# Designing an antibody against a PadR family regulator

The surface this antibody Fv covers takes in an acidic loop, neighbouring helices and the C-terminal tail of its target, a PadR family transcriptional regulator from Halobacteriales. All structures and outcomes here are computed, not measured.

Target sequence: MPDLTALQRDILFAVAGLDSPNGQEIRRELAETQGRNVLSGHIYITLGQLVDKGLITKRARDGRSNEYSLTDRGDRWLRDRLQWEDAYVSLKRVEGV

Starting design: VH: EVQLVESGGGLVQPGGSLRLSCAASGFTINDYRMHWVRQAPGKGLEWVAYINPDKGNTYYADSVKGRFTISADTSKNTAYLQMNSLRAEDTAVYYCARNRQRPPSRRSYFAYWGQGTLVTVSS VL: DIQMTQSPSSLSASVGDRVTITCRASQSVFLGVAWYQQKPGKAPKLLIYSASNLQSGVPSRFSGSRSGTDFTLTISSLQPEDFATYYCQQNWANKPITFGQGTKVEIK

Computed backbone of the complex, before any changes:
Amino acid sequence: MPDLTALQRDILFAVAGLDSPNGQEIRRELAETQGRNVLSGHIYITLGQLVDKGLITKRARDGRSNEYSLTDRGDRWLRDRLQWEDAYVSLKRVEGV
Amino acid sequence: EVQLVESGGGLVQPGGSLRLSCAASGFTINDYRMHWVRQAPGKGLEWVAYINPDKGNTYYADSVKGRFTISADTSKNTAYLQMNSLRAEDTAVYYCARNRQRPPSRRSYFAYWGQGTLVTVSS
Amino acid sequence: DIQMTQSPSSLSASVGDRVTITCRASQSVFLGVAWYQQKPGKAPKLLIYSASNLQSGVPSRFSGSRSGTDFTLTISSLQPEDFATYYCQQNWANKPITFGQGTKVEIK
Repeated sequence: MPDLTALQRDILFAVAGLDSPNGQEIRRELAETQGRNVLSGHIYITLGQLVDKGLITKRARDGRSNEYSLTDRGDRWLRDRLQWEDAYVSLKRVEGV
Repeated sequence: EVQLVESGGGLVQPGGSLRLSCAASGFTINDYRMHWVRQAPGKGLEWVAYINPDKGNTYYADSVKGRFTISADTSKNTAYLQMNSLRAEDTAVYYCARNRQRPPSRRSYFAYWGQGTLVTVSS
Repeated sequence: DIQMTQSPSSLSASVGDRVTITCRASQSVFLGVAWYQQKPGKAPKLLIYSASNLQSGVPSRFSGSRSGTDFTLTISSLQPEDFATYYCQQNWANKPITFGQGTKVEIK
């Protein structure tokens, strides 16, 4: 498992869990699910780092925005991370709707 | 109440085309990922394709890629499956299904299904 | 491509029996498994999502569990309306959705 910062890790999860997101969609997702307000510049720097590590790919959507998707290496990183976490913490069922 | 009604199935020769429709009511299809799942007679379930109508993103099973096209018309609250170059192995009941959850999540659990429409590909 | 190997392919049971059906994923899907019930001529019905969460309106005799890549659907006390075919289904990030081959539960 390559070493990732907390923001790199959480963005990687957001890219995996969202439908071909752009940077602003990822920023909004982190704000909504974690209460984390990340500056736009920091989002794009971190996405670039993930591209450079080969964990996500970038594609131009409309000439001015890019969408991101998981590579096979990124998919393996997430699987390894979840398997590692599962050895230490048992998830309980969340009750309710 | 949420309802999905498939139509457009029938008998077609190999190499032919059909267009299936899934009319949705009780929700706005733009708010949910829509799927097609098929079941050959006496066989199990096979996922075919999905669309995120809001973003227009589509995904296909390898068995249908290049031959089938999923689409949506949000003004009619209807999803479609255009099936071209049909083969005998495409013979199945085709179900339209909606995700349990709204689209920020990619997770696909099929909480709502239509009644199915039969497609028979036979000489 | 993630394969779901479901077992058994069929079983015979009596009303009141405890029934256990298993699926094994060929790769880790974490909690990304659902279970469906299907009766002849009908669409599938969602029973369990995220490995162990009971869908609204589904009786509590149905439960799901996970151990690594092994997933289990349990019916604690089989009822007459539970004779059906059951399917597991996985979904994981950027991988195609796949189903198990199905388990037909028949009256003994």

Numbering is sequential along each chain. Initially, the heavy chain surrounds target loop residues G17 to S20, while the light chain lies along the helix bearing D75, R79 and L82 and reaches the tail. Each step mutates the template, meaning the best design so far, and only improvements are carried forward.

## Step 1

Is the variant with heavy Y50K, R100I and P104V plus light N94L better, worse or tied?

Prediction: Far worse. In the template, heavy Y50 (CDR-H2) hydrogen-bonds to target D19, heavy P104 (CDR-H3) rests against L18, and light N94 (CDR-L3) bonds to L70's backbone. Heavy R100 makes no stable contact. The variant has no reliable pose, so the cause is uncertain, though lost hydrogen bonds may contribute.

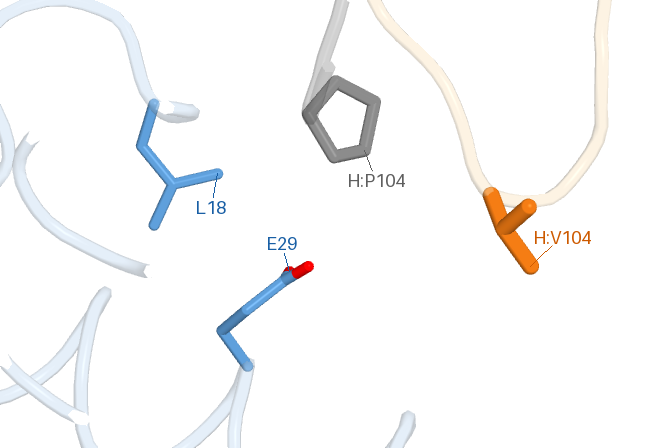
Heavy P104V overlaid on the template's pose near L18 and E29, with the old side chain gray, the new one orange and target residues blue. Dashes in these pictures mark polar contacts in a single prediction; some don't hold up in repeat predictions, and the text doesn't count them.

## Step 2

Are light Q27L, V29Q and N94H tolerated without loss of predicted affinity?

Prediction: No, affinity drops sharply. Q27 and V29 in CDR-L1 only graze target R79, whereas N94 fits against L70. No dependable complex emerges. Histidine may be too bulky to reproduce asparagine's backbone hydrogen bond, but its effect is not isolated.

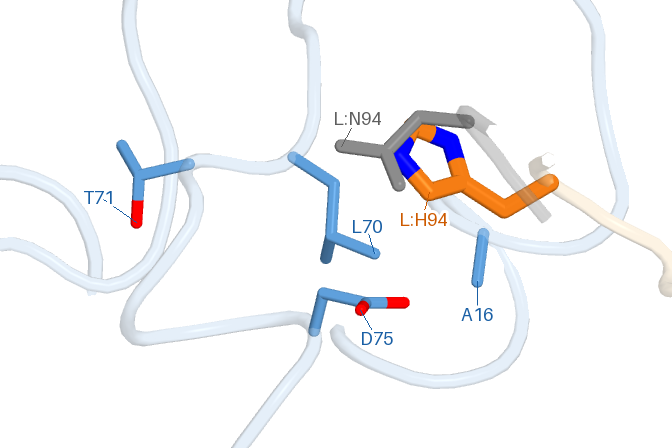
Light N94H near target A16, L70, T71 and D75.

## Step 3

Does heavy S108N with light F30I and W92F gain or lose predicted affinity?

Prediction: It loses a great deal. Light F30 (CDR-L1) covers target L82 and L91. Light W92 (CDR-L3) lies against D75, R79 and L82 and hydrogen-bonds to D75, which phenylalanine cannot do. Heavy S108 has no consistent contact. Shrinking both aromatics plausibly explains why the variant finds no convincing pose.

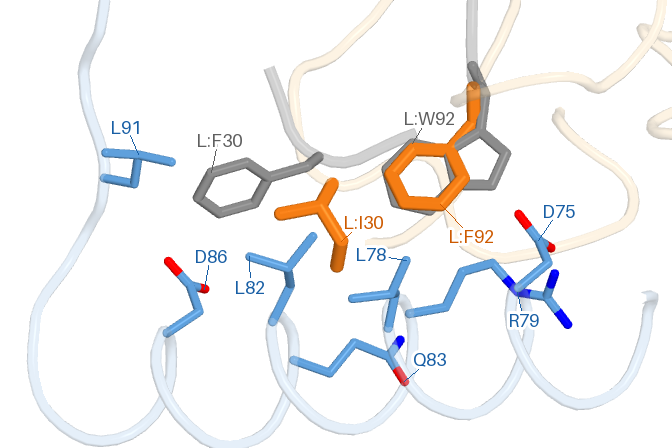
Light W92F and F30I near target D75, R79, L82 and L91.

## Step 4

Is heavy R33W with light N53Y and L54M an upgrade?

Prediction: No, a major downgrade. Heavy R33 (CDR-H1) forms a salt bridge with target D19, while the two CDR-L2 residues merely brush R93. The variant's placement is unresolved. Tryptophan may crowd the polar groups around D19.

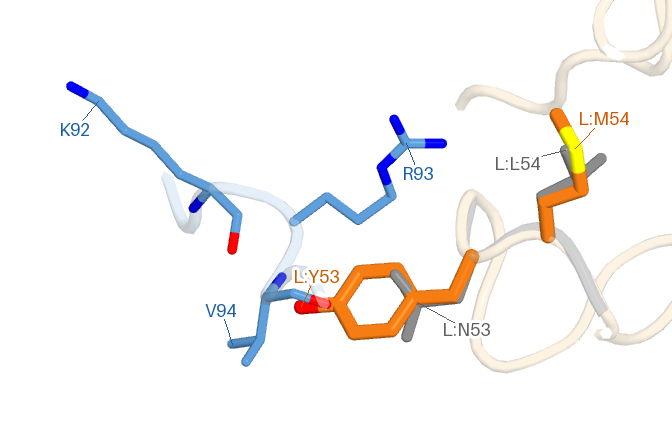
Light N53Y and L54M overlaid on the template's pose near target K92, R93 and V94.

## Step 5

How does heavy Y50L and Y59F with light F30Y and W92I rate: better, worse or tied?

Prediction: Far worse, with no trustworthy pose. The mutations remove the groups that hydrogen-bond to target D19 (heavy Y50), S20 (heavy Y59) and D75 (light W92). They also add a hydroxyl where light F30 meets two leucines. Any of these could matter.

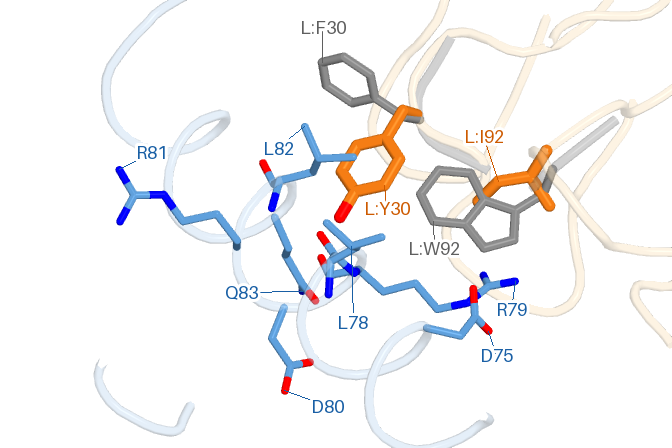
Light F30Y and W92I overlaid on the template's pose near target D75, R79 and L82.

## Step 6

Does predicted affinity survive light S28F, F30L and L31K?

Prediction: No, much of it is lost. In the template's CDR-L1, S28's backbone bonds to target R79, F30 covers L82 and L91, and L31 skims L91. No reliable pose remains. Losing the ring and adding charge probably suits this hydrophobic patch poorly.

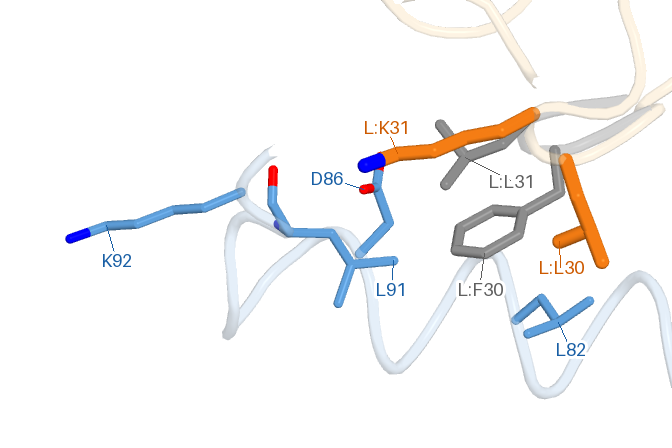
Light F30L and L31K overlaid on the template's pose near target L82, D86 and L91.

## Step 7

Do light N53Q, W92N and A93V raise or lower predicted affinity?

Prediction: They lower it greatly. N53 lightly touches target R93, and A93 (CDR-L3) sits loosely by A16, L70 and D75. The variant docks without confidence. W92N is the likeliest cause, since asparagine can donate hydrogen bonds but lacks tryptophan's reach and broad face.

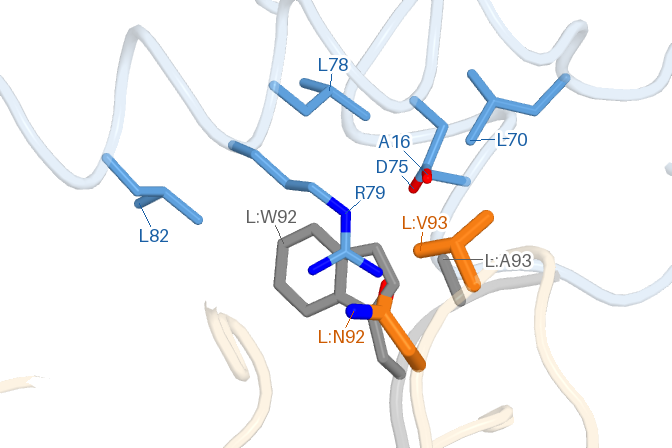
Light W92N and A93V overlaid on the template's pose near target A16, D75, R79 and L82.

## Step 8

Is heavy S105R with light G32Q and A93V an upgrade?

Prediction: Yes, an upgrade, and it becomes the template. Heavy S105 (CDR-H3) only grazes target G17, but arginine reaches E29 to form a salt bridge. Light V93 now nestles against A16, while light position 32 still makes no stable contact. Heavy K55 gains packing with R61, and heavy R33 loosens from D19.

Charge pairing and a snugger fit plausibly help, though neither is tested alone. A93V also appears in step 7, so it is evidently tolerable in different company.

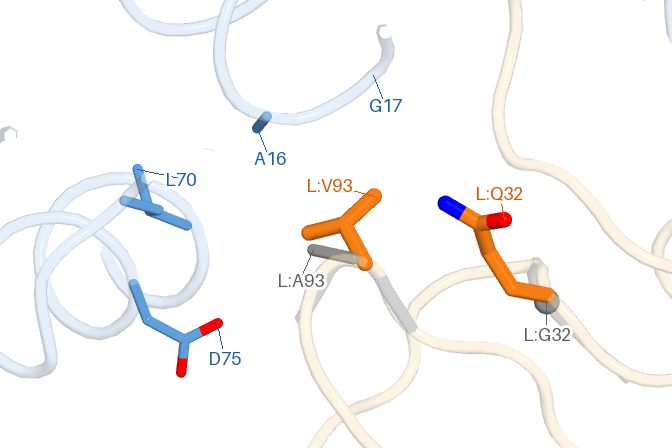
Light A93V and G32Q near target A16, G17, L70 and D75.

## Step 9

Are heavy R33K, Y50F and N52F together better, worse or a tie?

Prediction: Worse. K33 forms a salt bridge with target D19, but both CDR-H2 phenylalanines lose their predecessors' hydrogen bonds to it. Heavy N57 also releases D19, and heavy K55 stops packing against R61. One charge pair apparently cannot replace the hydrogen-bond network.

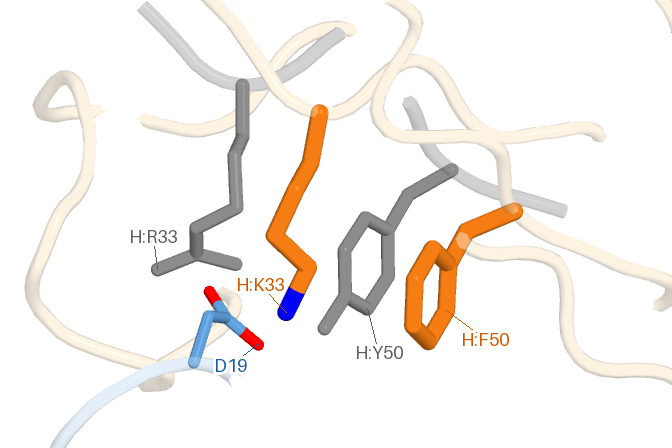
Heavy R33K and Y50F beside target D19.

## Step 10

Can heavy Y50S with light Y49F and W92Y preserve predicted affinity?

Prediction: No, it falls steeply, and no credible pose is found. Serine is probably too short to reach target D19. Light framework Y49 loses the hydroxyl that bonds to E95, and tyrosine at light 92 may not match tryptophan's geometry at D75.

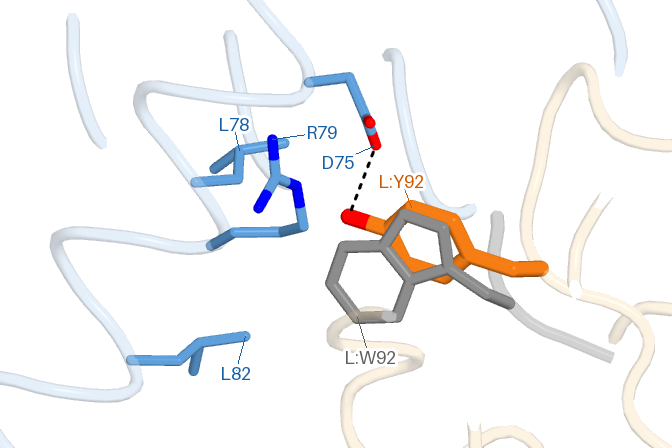
Light W92Y near target D75, L78, R79 and L82.

## Step 11

Does heavy P104L with light S28E, N53H and W92K gain or lose predicted affinity?

Prediction: It loses heavily. In the template, heavy P104 contacts target L18 and shares a backbone hydrogen bond with D19, light S28 bonds to R79, and light N53 leans on R93. The variant has no settled pose. Leucine may relax CDR-H3, and lysine offers the helix no flat ring.

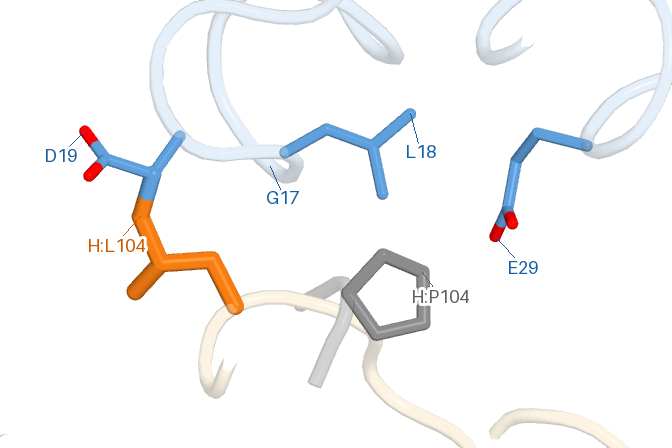
Heavy P104L near target G17, L18, D19 and E29.

## Step 12

Is heavy R105K with light F30L and W92R an upgrade?

Prediction: No, a severe downgrade with no dependable pose. Lysine retains the charge that heavy R105 pairs with target E29, so suspicion falls more on losing both light-chain aromatics around L82.

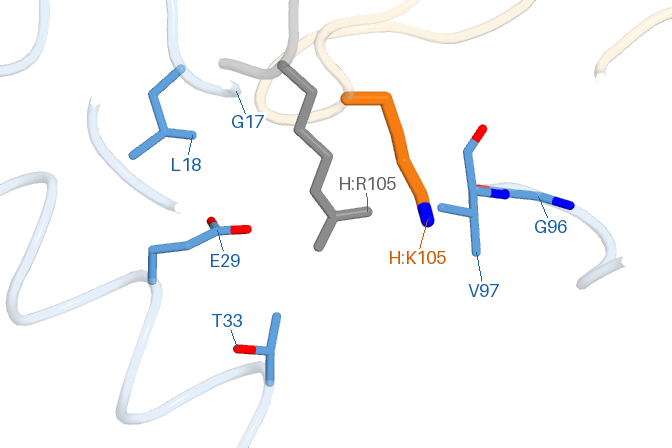
Heavy R105K overlaid on the template's pose near target L18, E29 and T33.

## Step 13

Would you tag light V29Y, S52T and L54I as better, worse or tied?

Prediction: Far worse, again lacking a reliable pose. V29 and S52 only brush target R79 and R93 respectively, and L54 makes no steady contact, so contacts do not explain this. Tyrosine might distort CDR-L1.

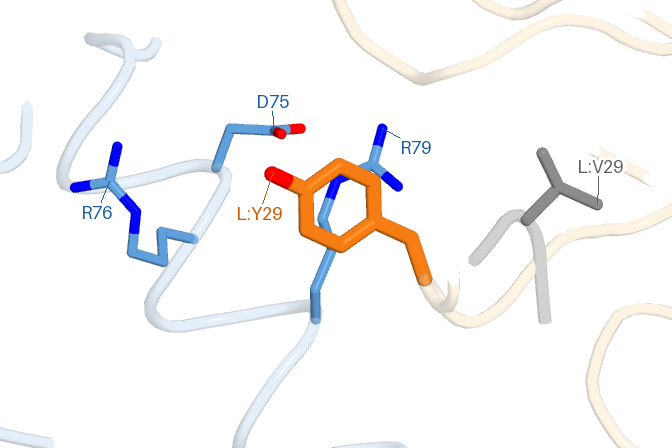
Light V29Y overlaid on the template's pose near target D75, R76 and R79.

## Step 14

Are heavy K55M, N57Y and R106S tolerated without loss of predicted affinity?

Prediction: No, the loss is large. K55 (CDR-H2) pairs with target E25 and bonds to the backbone of D19 and S20, roles methionine's side chain cannot fill. N57 bonds to D19, and R106 (CDR-H3) meets G17 backbone to backbone. With the variant's pose unresolved, losing lysine's charged tip is one plausible cause.

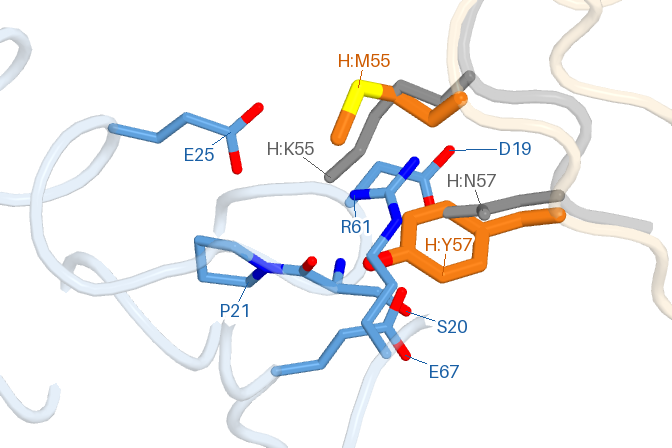
Heavy K55M and N57Y overlaid on the template's pose near target D19, S20, E25 and R61.

## Step 15

Do heavy R33Q, P103T and S108Y bring a gain or a loss in predicted affinity?

Prediction: A gain, and all three enter the template. Q33, like the arginine before it, only grazes target D19. Y108 newly brushes D19, and position 103 stays out of steady contact.

The clearer gains lie elsewhere: heavy Y50 packs against D19, heavy R105 adds a salt bridge with E32, and light S52 meets K92. The mutations may work indirectly, by repositioning the loops.

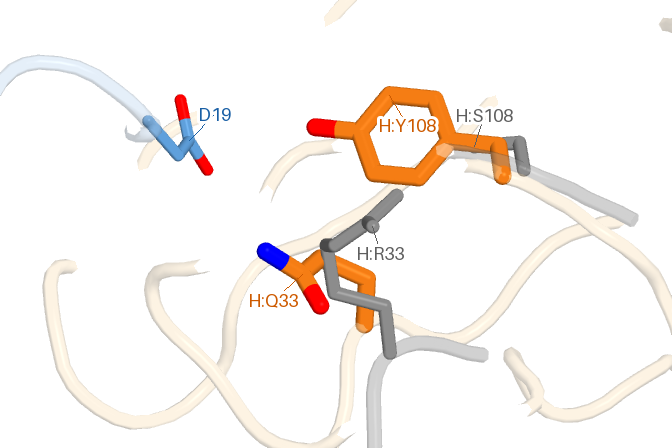
Heavy R33Q and S108Y beside target D19.

## Step 16

Is heavy Y50A and R106L with light S52N and N53G an upgrade?

Prediction: No, a downgrade. Heavy A50 loses target D19, although heavy N57, Y59 and L106 add contacts there. L106 keeps the backbone bond to G17. Light position 52 shifts from K92 to R93, light G53 gives up a hydrogen bond to K92, and heavy R105 loses E32. The added contacts apparently fail to offset the lost polar ones.

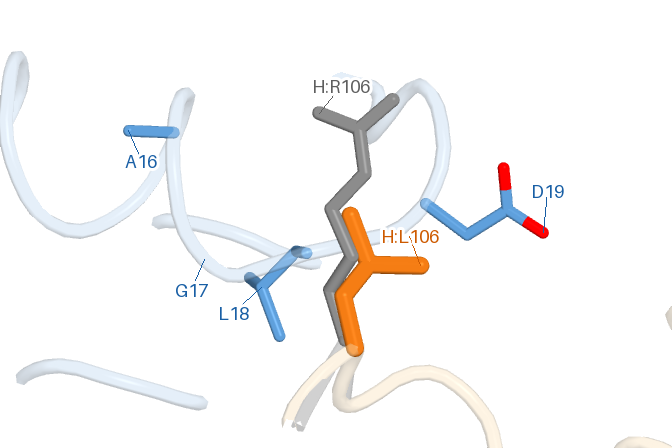
Heavy R106L near target A16, G17, L18 and D19.

## Step 17

Is heavy D54E, N57L and N99P with light V33L better, worse or tied?

Prediction: Better, making it the new template. The mutated residues' own contacts do not explain why. In CDR-H2, L57 trades a hydrogen bond to target D19 for faint contact with S20, R61 and E67, and E54 approaches the like-charged E25. Heavy position 99 and light position 33 still make no stable contact.

Elsewhere, heavy Q33 now bonds to D19 and heavy R107 to V97's backbone, while CDR-L2 exchanges K92 for R93. These rearrangements may account for the gain.

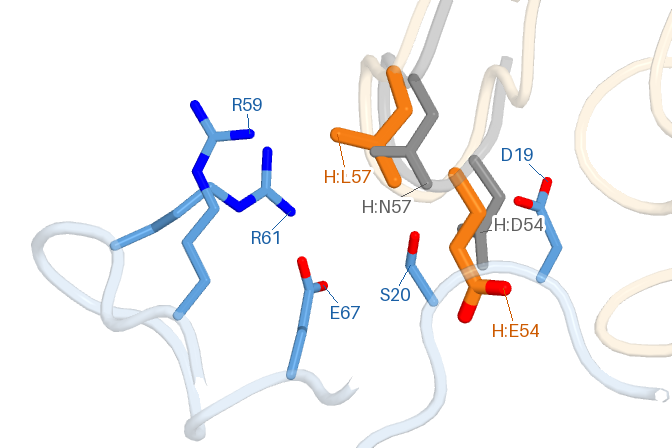
Heavy N57L and D54E near target D19, S20, R61 and E67.

## What this target wants from a binder

The best design combines the mutations of steps 8, 15 and 17. It ranks far above the start and has a confidently predicted interface.

Final design: VH: EVQLVESGGGLVQPGGSLRLSCAASGFTINDYQMHWVRQAPGKGLEWVAYINPEKGLTYYADSVKGRFTISADTSKNTAYLQMNSLRAEDTAVYYCARPRQRTPRRRYYFAYWGQGTLVTVSS VL: DIQMTQSPSSLSASVGDRVTITCRASQSVFLQLAWYQQKPGKAPKLLIYSASNLQSGVPSRFSGSRSGTDFTLTISSLQPEDFATYYCQQNWVNKPITFGQGTKVEIK

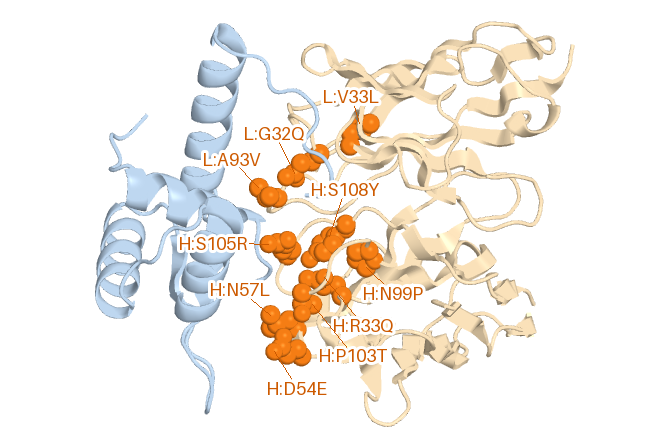
The final complex, with the target pale blue, the binder pale orange and side chains that differ from the start as orange spheres.

Because mutations always come in groups, individual preferences are inferences. The predictions favor hydrogen-bond donors around target D19, supplied by heavy Q33, Y50 and N52, with heavy Y59 bonding to S20. They also favor positive side chains facing the glutamates: heavy K55 for E25 and E67, and heavy R105 for E29 and E32. Heavy P104 and R106 hold the G17 to D19 backbone.

On the light chain, they favor large aromatics: W92 at D75, R79 and L82, and F30 at L82 and L91. Small hydrophobic V93 suits A16, N94 fits against L70, and framework R66 pairs with D86.

Avoid replacing heavy Y50, light F30 or light W92, since every variant that does so ranks lower, even with another aromatic. Heavy N57's bond to D19 appears dispensable, but the predictions disfavor stripping several donors from that aspartate at once.